# Nanobody variants against an Anaplasma frataxin domain protein

The target was a frataxin domain containing protein from Anaplasma, and the sequence used may cover just one domain. The site lay across a set of β-strands and their adjoining loops, where hydrophobic side chains sat among acidic and other polar ones.

Target sequence: MKSSPTSDLKVVARDALDSLLSMIEQVDVEGRIECDAGDGIIEATCDGLVYLISWHQPSSQIWVASPISGSVRFSYNADDALWRDTQNARELLSFVKQDICAAFGLREQ

Starting nanobody (VHH) sequence: QLQLVESGGGLVQAGGSMRLSCAASRNFDPLWVGWHRQAPGKQRELVAKIFFTYTSYADSVKGRFTISRDNTKNTVYLQMNSLKVEDTAVYYCAAVDMDDYNWYWGQGTQVTVSS

Predicted structure:
């Protein structure tokens, strides 16, 4: 009997990080952001500012180190299949898009 | 909570060398440490970093600057060789601590390279 695959939260987090990286590349229409990504981490650099996003395995969360918003931590909500910050329930992709554009002085379009 | 204190800046002639130090106020295990600089009227520039075990440099300083750290002294260094007038700037140490993912910045140290 084949057992159901157990969802690995690390795999779900990797998919979220891939989506974040794609979003960052899309908003960077002028090519101002240098991204270094891999091993569960995204480092985005623009105009001397650095934005970090990582999988934090001990807490099973995605952690953000933003130059303007500080530390923001996201837990996976299985009910809606979205990552939401632990304090205000803001959705991960929407939050980072708005936050990184503000931090790096990019125009949202 | 965490404080970063830069030292070692000053006046130096072009072609000279200088070493900057950044001492942390407590033991820390940084995810990211680096040096930024800002010249008058210019944007802040990331000069050198250590991210885990990976180091990286801005193109303008490759081969001349070396970042290193001594975990036993909770100190990060920037060795600057073959200095040019265009290296004149305030140099800032920065780190992200593994425990809280907050950014910490030093107050900066002036480096002035005269021709």
């Amino acid at each position: 009997m084949k057992s159901s695959p157990t969802s690995d939260l690390k795999v779900v987090a990797r998919d979220a990080l891939d989506s974040l990286l794609s979003m960052i590349e899309q908003v960077d229409v002028e090519g101002r952001i240098e991204c270094d990504a891999g091993d569960g981490i995204i480092e985005a650099t623009c105009d001397g500012l650095v934005y970090l996003i990582s999988w934090h395995q001990p807490s099973s969360q995605i952690w953000v180190a933003s130059p303007i918003s500080g530390s923001v931590r996201f837990s996976y909500n299985a009910d809606d299949a979205l990552w939401r910050d632990t304090q205000n329930a803001r959705e991960l992709l929407s939050f980072v898009k708005q936050d990184i554009c503000a931090a790096f002085g990019l125009r949202e379009q | 909570q965490l404080q970063l204190v830069e030292s070692g800046g000053g006046l130096v002639q072009a072609g000279g060398s200088m070493r900057l130090s950044c001492a942390a106020s407590r033991n820390f295990d940084p995810l990211w440490v680096g040096w930024h600089r800002q010249a008058p009227g210019k944007q802040r520039e990331l000069v050198a970093k250590i991210f885990f075990t990976y180091t990286s440099y801005a193109d303008s300083v490759k081969g001349r600057f070396t970042i290193s750290r001594d975990n036993t002294k909770n100190t990060v260094y920037l060795q600057m060789n073959s200095l040019k007038v265009e290296d004149t700037a305030v140099y800032y140490c920065a780190a992200v601590d593994m425990d809280d993912y907050n950014w910490y910045w030093g107050q900066g140290t002036q480096v002035t390279v005269s021709s």

Residues are numbered sequentially along each chain, not by an antibody scheme. All structures and outcomes described here were predicted by a model, and none was measured in an experiment.

In the starting complex, the binder's CDR1 lay against target E43, V50 and L52, and its CDR2 extended to target I41. CDR3 covered target S54, W63 and A65, while framework H36 hydrogen-bonded to the backbone of target G48. Each candidate was made by replacing binder residues in the template, the best design up to that point, and was compared with it.

## Candidate 1

Y101→N + W103→V, both in CDR3, was predicted to bind far more weakly. In the template, Y101 hydrogen-bonded to target S54 and rested against W63 and A65, while binder W103 covered target V50 and A65. The candidate could not be placed reliably. Lost aromatic surface was a plausible cause, though the two replacements could not be judged separately.

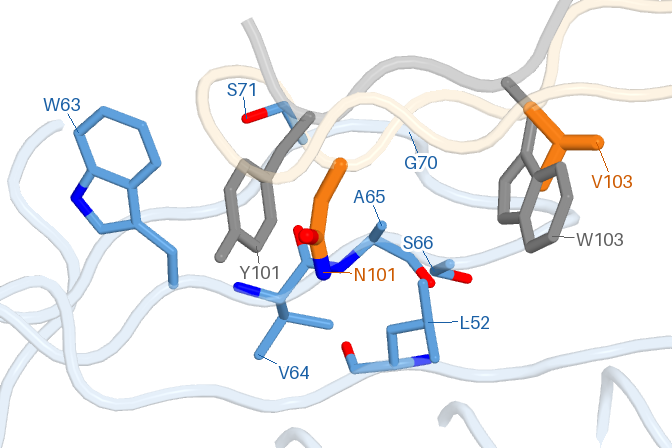
Y101→N + W103→V laid onto the template's pose, with old side chains gray, new ones orange and target residues, including W63 and A65, blue. Only one of the repeated predictions is pictured each time, with dashes for its possible hydrogen bonds; the discussion ignores those that don't recur across predictions.

## Candidate 2

W32→V + Y101→V + W103→V underperformed badly in silico. Besides the two CDR3 rings, it removed W32 of CDR1, which had hydrogen-bonded to target E43 and lain over V50 and L52. No dependable binding mode emerged. Valine is hydrophobic but short and has no side-chain hydrogen-bond donor, so hydrophobicity alone apparently could not sustain this interface.

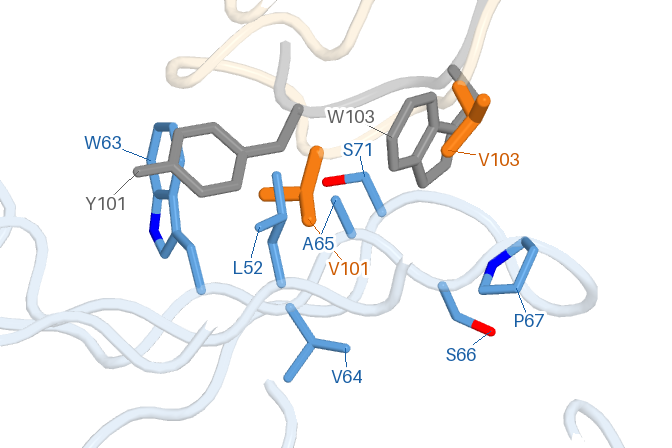
Y101→V + W103→V superimposed on the template's pose, near target L52, W63 and A65.

## Candidate 3

The CDR3 pair D99→F + Y101→L was predicted to be strongly deleterious. Binder D99 had only grazed target W63 and R73, whereas leucine at 101 gave up the ring and the hydroxyl that engaged target S54. The complex was too uncertain to interpret. The lost tyrosine seemed the likelier cause, but the new phenylalanine may have contributed.

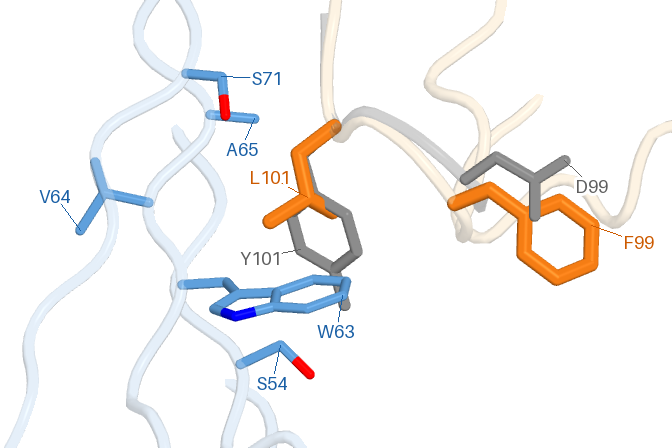
D99→F + Y101→L beside target S54, W63 and A65.

## Candidate 4

With K49→H + V96→M, the nanobody was predicted to bind much more weakly. K49 in CDR2 had formed a salt bridge with target E43, and V96 in CDR3 had touched target L52 and A65. Histidine is shorter than lysine and mostly uncharged, and methionine may have crowded the valine's space. Without a trustworthy pose, neither explanation could be checked.

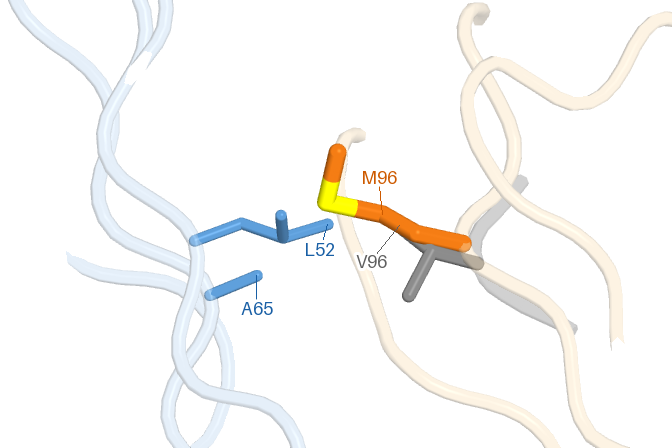
V96→M with target L52 and A65.

## Candidate 5

Y101→E alone underperformed by a wide margin in silico. The model found no convincing placement, so changing this one CDR3 residue was enough to unsettle the predicted complex. Glutamate probably suited the position poorly because it brought a charge to where the ring had met target W63 and A65.

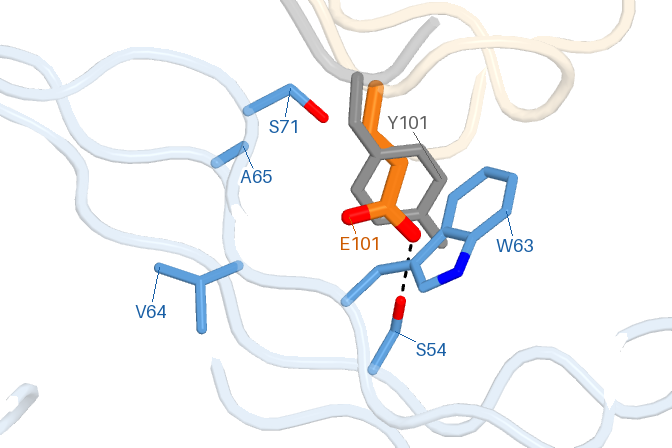
Y101→E among target S54, W63, V64 and A65.

## Candidate 6

W32→V + W103→N was predicted to be highly deleterious. These CDR1 and CDR3 tryptophans had both leaned on target V50, and between them also covered L52 and A65. The binder's orientation became uncertain even with its Y101 intact, suggesting that the tyrosine could not compensate for uncovering this hydrophobic patch.

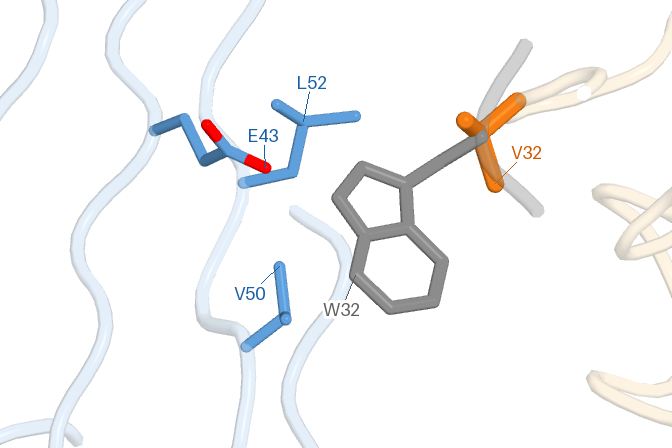
W32→V next to target E43, V50 and L52.

## Candidate 7

The single CDR1 replacement W32→M was predicted to bind far more weakly. No reliable complex was obtained. Methionine is sizeable and hydrophobic, but lacks the flat indole that covered target V50 and L52 and the NH that could bond to E43. Either feature may have mattered.

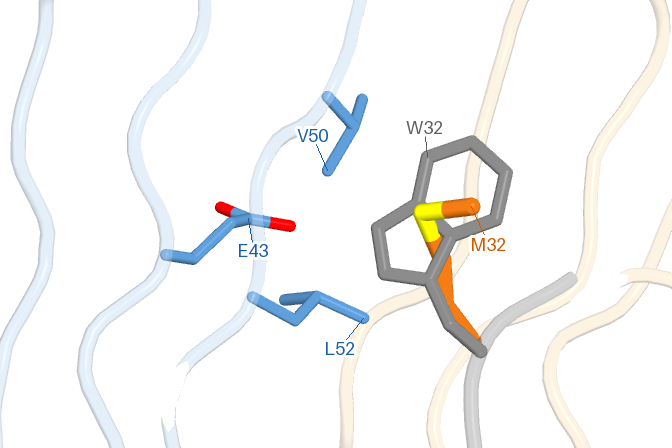
W32→M facing target E43, V50 and L52.

## Candidate 8

D97→P + M98→F, in CDR3, outperformed the template in silico. Binder M98 had only brushed target W63, whereas F98 settled against target H56. Binder Y101 also gained contact with target V64, while binder V96 lost target A65.

Neither residue at 97 made lasting contact with the target, so any effect of proline was probably indirect, perhaps through stiffening the loop. The gain could not be assigned to either replacement, and both entered the new template.

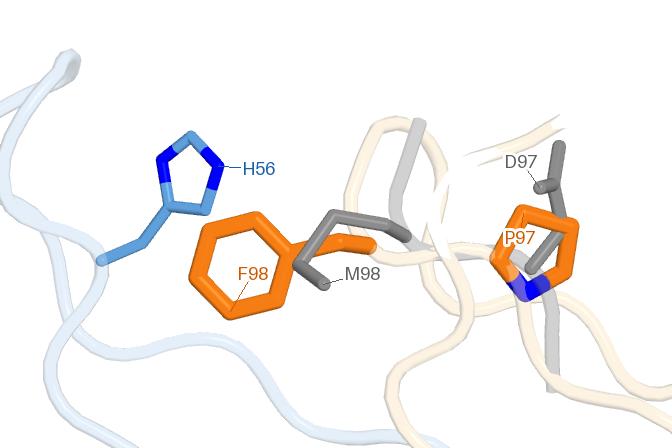
D97→P + M98→F with target H56.

## Candidate 9

F51→W + W103→Y underperformed severely in silico. In CDR2, the larger W51 kept target I41 but traded E43 and L52 for D36 and A37. In CDR3, the template's W103 touched target V50, L52 and A65 and hydrogen-bonded to the A65 backbone, whereas tyrosine retained only V50.

Binder D100 and N102 also lost hydrogen bonds to target R73 and S71, respectively, although binder L31 gained target I41. The changed ring sizes appeared to have shifted the fit across the site.

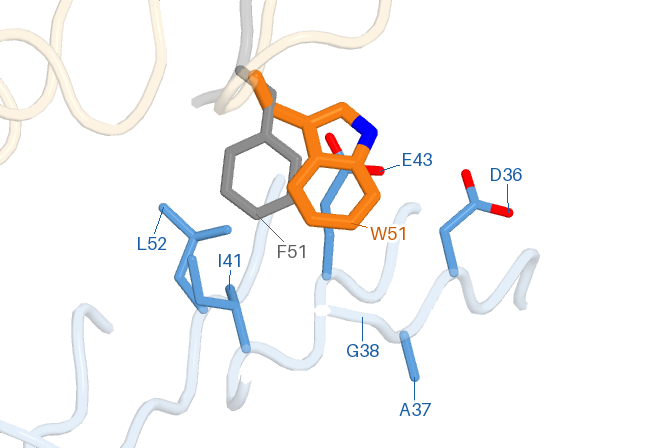
F51→W near target D36, A37, I41, E43 and L52.

## Candidate 10

F51→L was predicted to bind far more tightly and became the template. The smaller CDR2 side chain stayed against target I41 and E43, though both it and binder L31 lost contact with target L52. Meanwhile the backbone of binder F98 gained a hydrogen bond to target H56. Less bulk at 51 may have let CDR3 seat better, but the contacts only partly explained so large a gain.

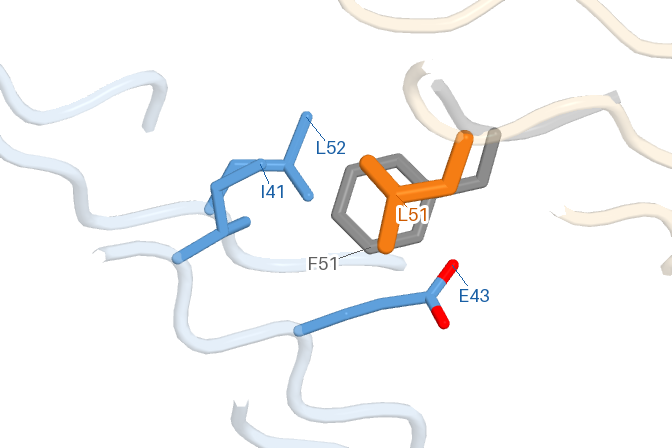
F51→L beside target I41, E43 and L52.

## Candidate 11

Y101→S was predicted to be very deleterious. The CDR3 tyrosine had spanned target S54, H56, W63, V64 and A65, while serine reached only W63 and made no hydrogen bond to S54. Binder F98 came away from target H56, and binder L51 from target I41, despite new contacts for binder L31 and F52. A hydroxyl seemed of little use without the ring to position it.

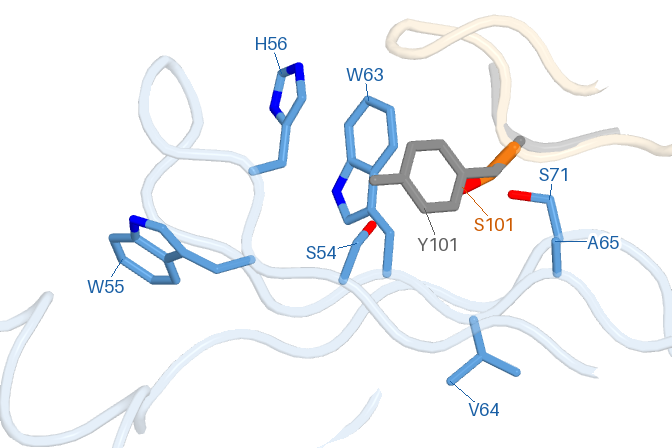
Y101→S among target S54, H56, W63 and A65.

## Candidate 12

K49→N + Y101→W + N102→Q underperformed in silico. In CDR2, N49 reduced the salt bridge with target E43 to a hydrogen bond. In CDR3, W101 packed broadly, extending to target L52 and I53, but lost the hydrogen bond to S54. Binder Q102 touched target S71 without bonding to its backbone, and binder F98 lost its bond to target H56.

The setback was smaller than for other candidates altered at 101, possibly because a ring remained, though the accompanying replacements blurred that comparison.

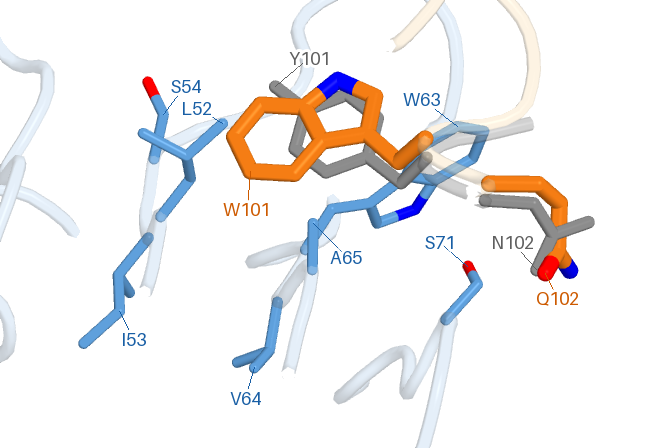
Y101→W + N102→Q near target L52, S54, W63 and S71.

## Candidate 13

The combination Y54→R + F98→W + N102→P was predicted to bind much more weakly. Y54 in CDR2 had hydrogen-bonded to target D39. In CDR3, F98 had met target H56 and P58, and binder N102 had bonded to the backbone of target S71. Proline could have distorted the loop, or tryptophan could have been too bulky, but the model gave no firm pose to settle the matter.

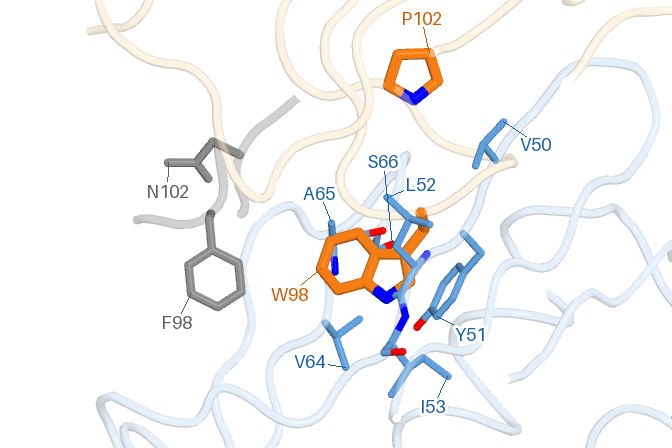
F98→W + N102→P overlaid on the template's pose, with target V50, L52, V64 and A65.

## Candidate 14

Y54→K + D100→Y greatly underperformed in silico. K54 in CDR2 gave up the hydrogen bond to target D39 and found no stable partner. In CDR3, the D100 backbone had bonded to target S71 and R73, whereas tyrosine merely skimmed R73. Binder F98 also lost target H56, and binder L51 lost target I41. The missing backbone bonds suggested a displaced CDR3, although neither replacement was tested alone.

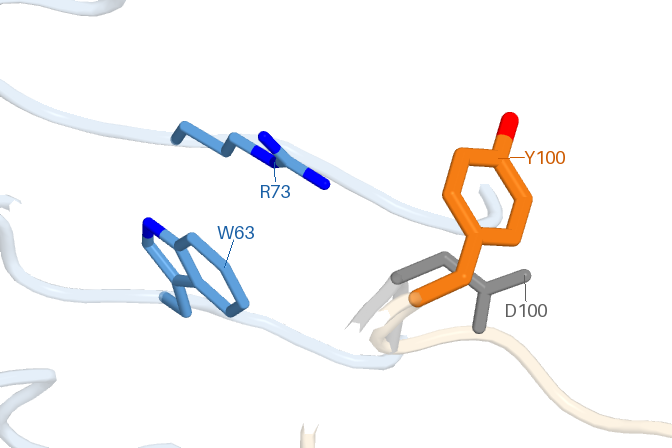
D100→Y with target W63 and R73.

## Candidate 15

On its own, W32→V was predicted to be strongly deleterious. Without the CDR1 indole against target E43, V50 and L52, the binder again had no well-defined placement. Together with the methionine result, this suggested a specific need for tryptophan that persisted in the improved template.

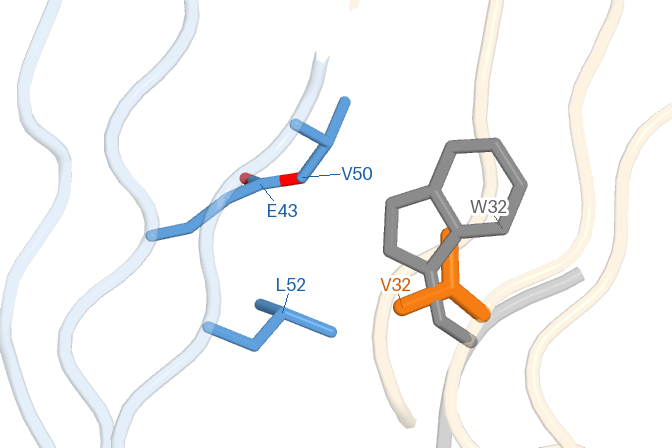
W32→V opposite target E43, V50 and L52.

## Candidate 16

F52→L + Y54→K + F98→M was predicted to bind more tightly, and all three replacements were carried forward. In CDR2, binder L52 kept the contact with target I41, and binder K54 exchanged the hydrogen bond to target D39 for a salt bridge with D36. In CDR3, the restored M98 kept the backbone bond to target H56 without the ring's packing against H56 and P58. Binder L31 also regained target L52.

The salt bridge may have helped, but the same lysine had found no partner in candidate 14, so any benefit probably depended on context.

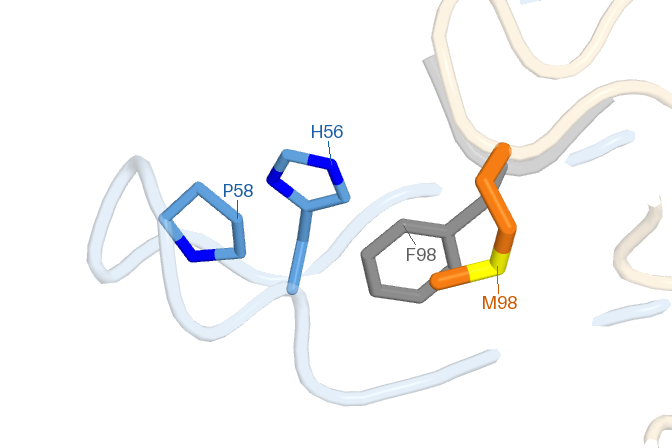
F98→M beside target H56 and P58.

## Candidate 17

K49→F underperformed in silico, leaving the template unchanged. The CDR2 phenylalanine still lay against target E43 but could not form lysine's salt bridge. Charge pairing therefore seemed to matter, consistent with the earlier candidates that carried histidine or asparagine here.

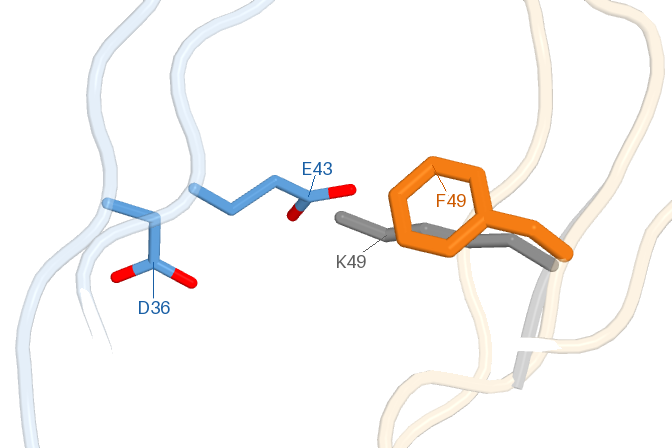
K49→F near target D36 and E43.

## The best design and what the predictions favored

Candidate 16 ranked highest and far outperformed the starting nanobody in silico. It differed from the start by F51→L + F52→L + Y54→K + D97→P, and its interface was predicted with confidence.

Final sequence: QLQLVESGGGLVQAGGSMRLSCAASRNFDPLWVGWHRQAPGKQRELVAKILLTKTSYADSVKGRFTISRDNTKNTVYLQMNSLKVEDTAVYYCAAVPMDDYNWYWGQGTQVTVSS

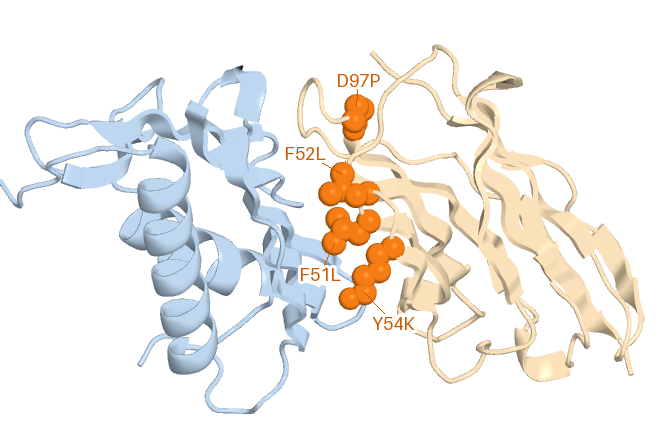
The whole final complex, with the target pale blue, the binder pale orange and the side chains that differ from the start as orange spheres.

The predictions favored an aromatic core on the binder. W32 covered target V50 and L52 while bonding to E43, and binder Y101 covered target W63, V64 and A65 while bonding to S54. Binder W103 added packing and a bond to the backbone of target A65, though it was never replaced alone.

Around that core, they favored lysine at binder 49 opposite target E43, and leucine over an aromatic ring at binder 51. Leucine at 52, lysine at 54 and proline at 97 were supported only in combinations. Binder 98 accommodated methionine or phenylalanine, and the best designs held the CDR3 backbone in hydrogen bonds with target H56, S71 and R73. The changes to avoid, on these predictions, were non-aromatic side chains in the core, loss of the positive charge at 49, and replacements that drew CDR3 away from those partners.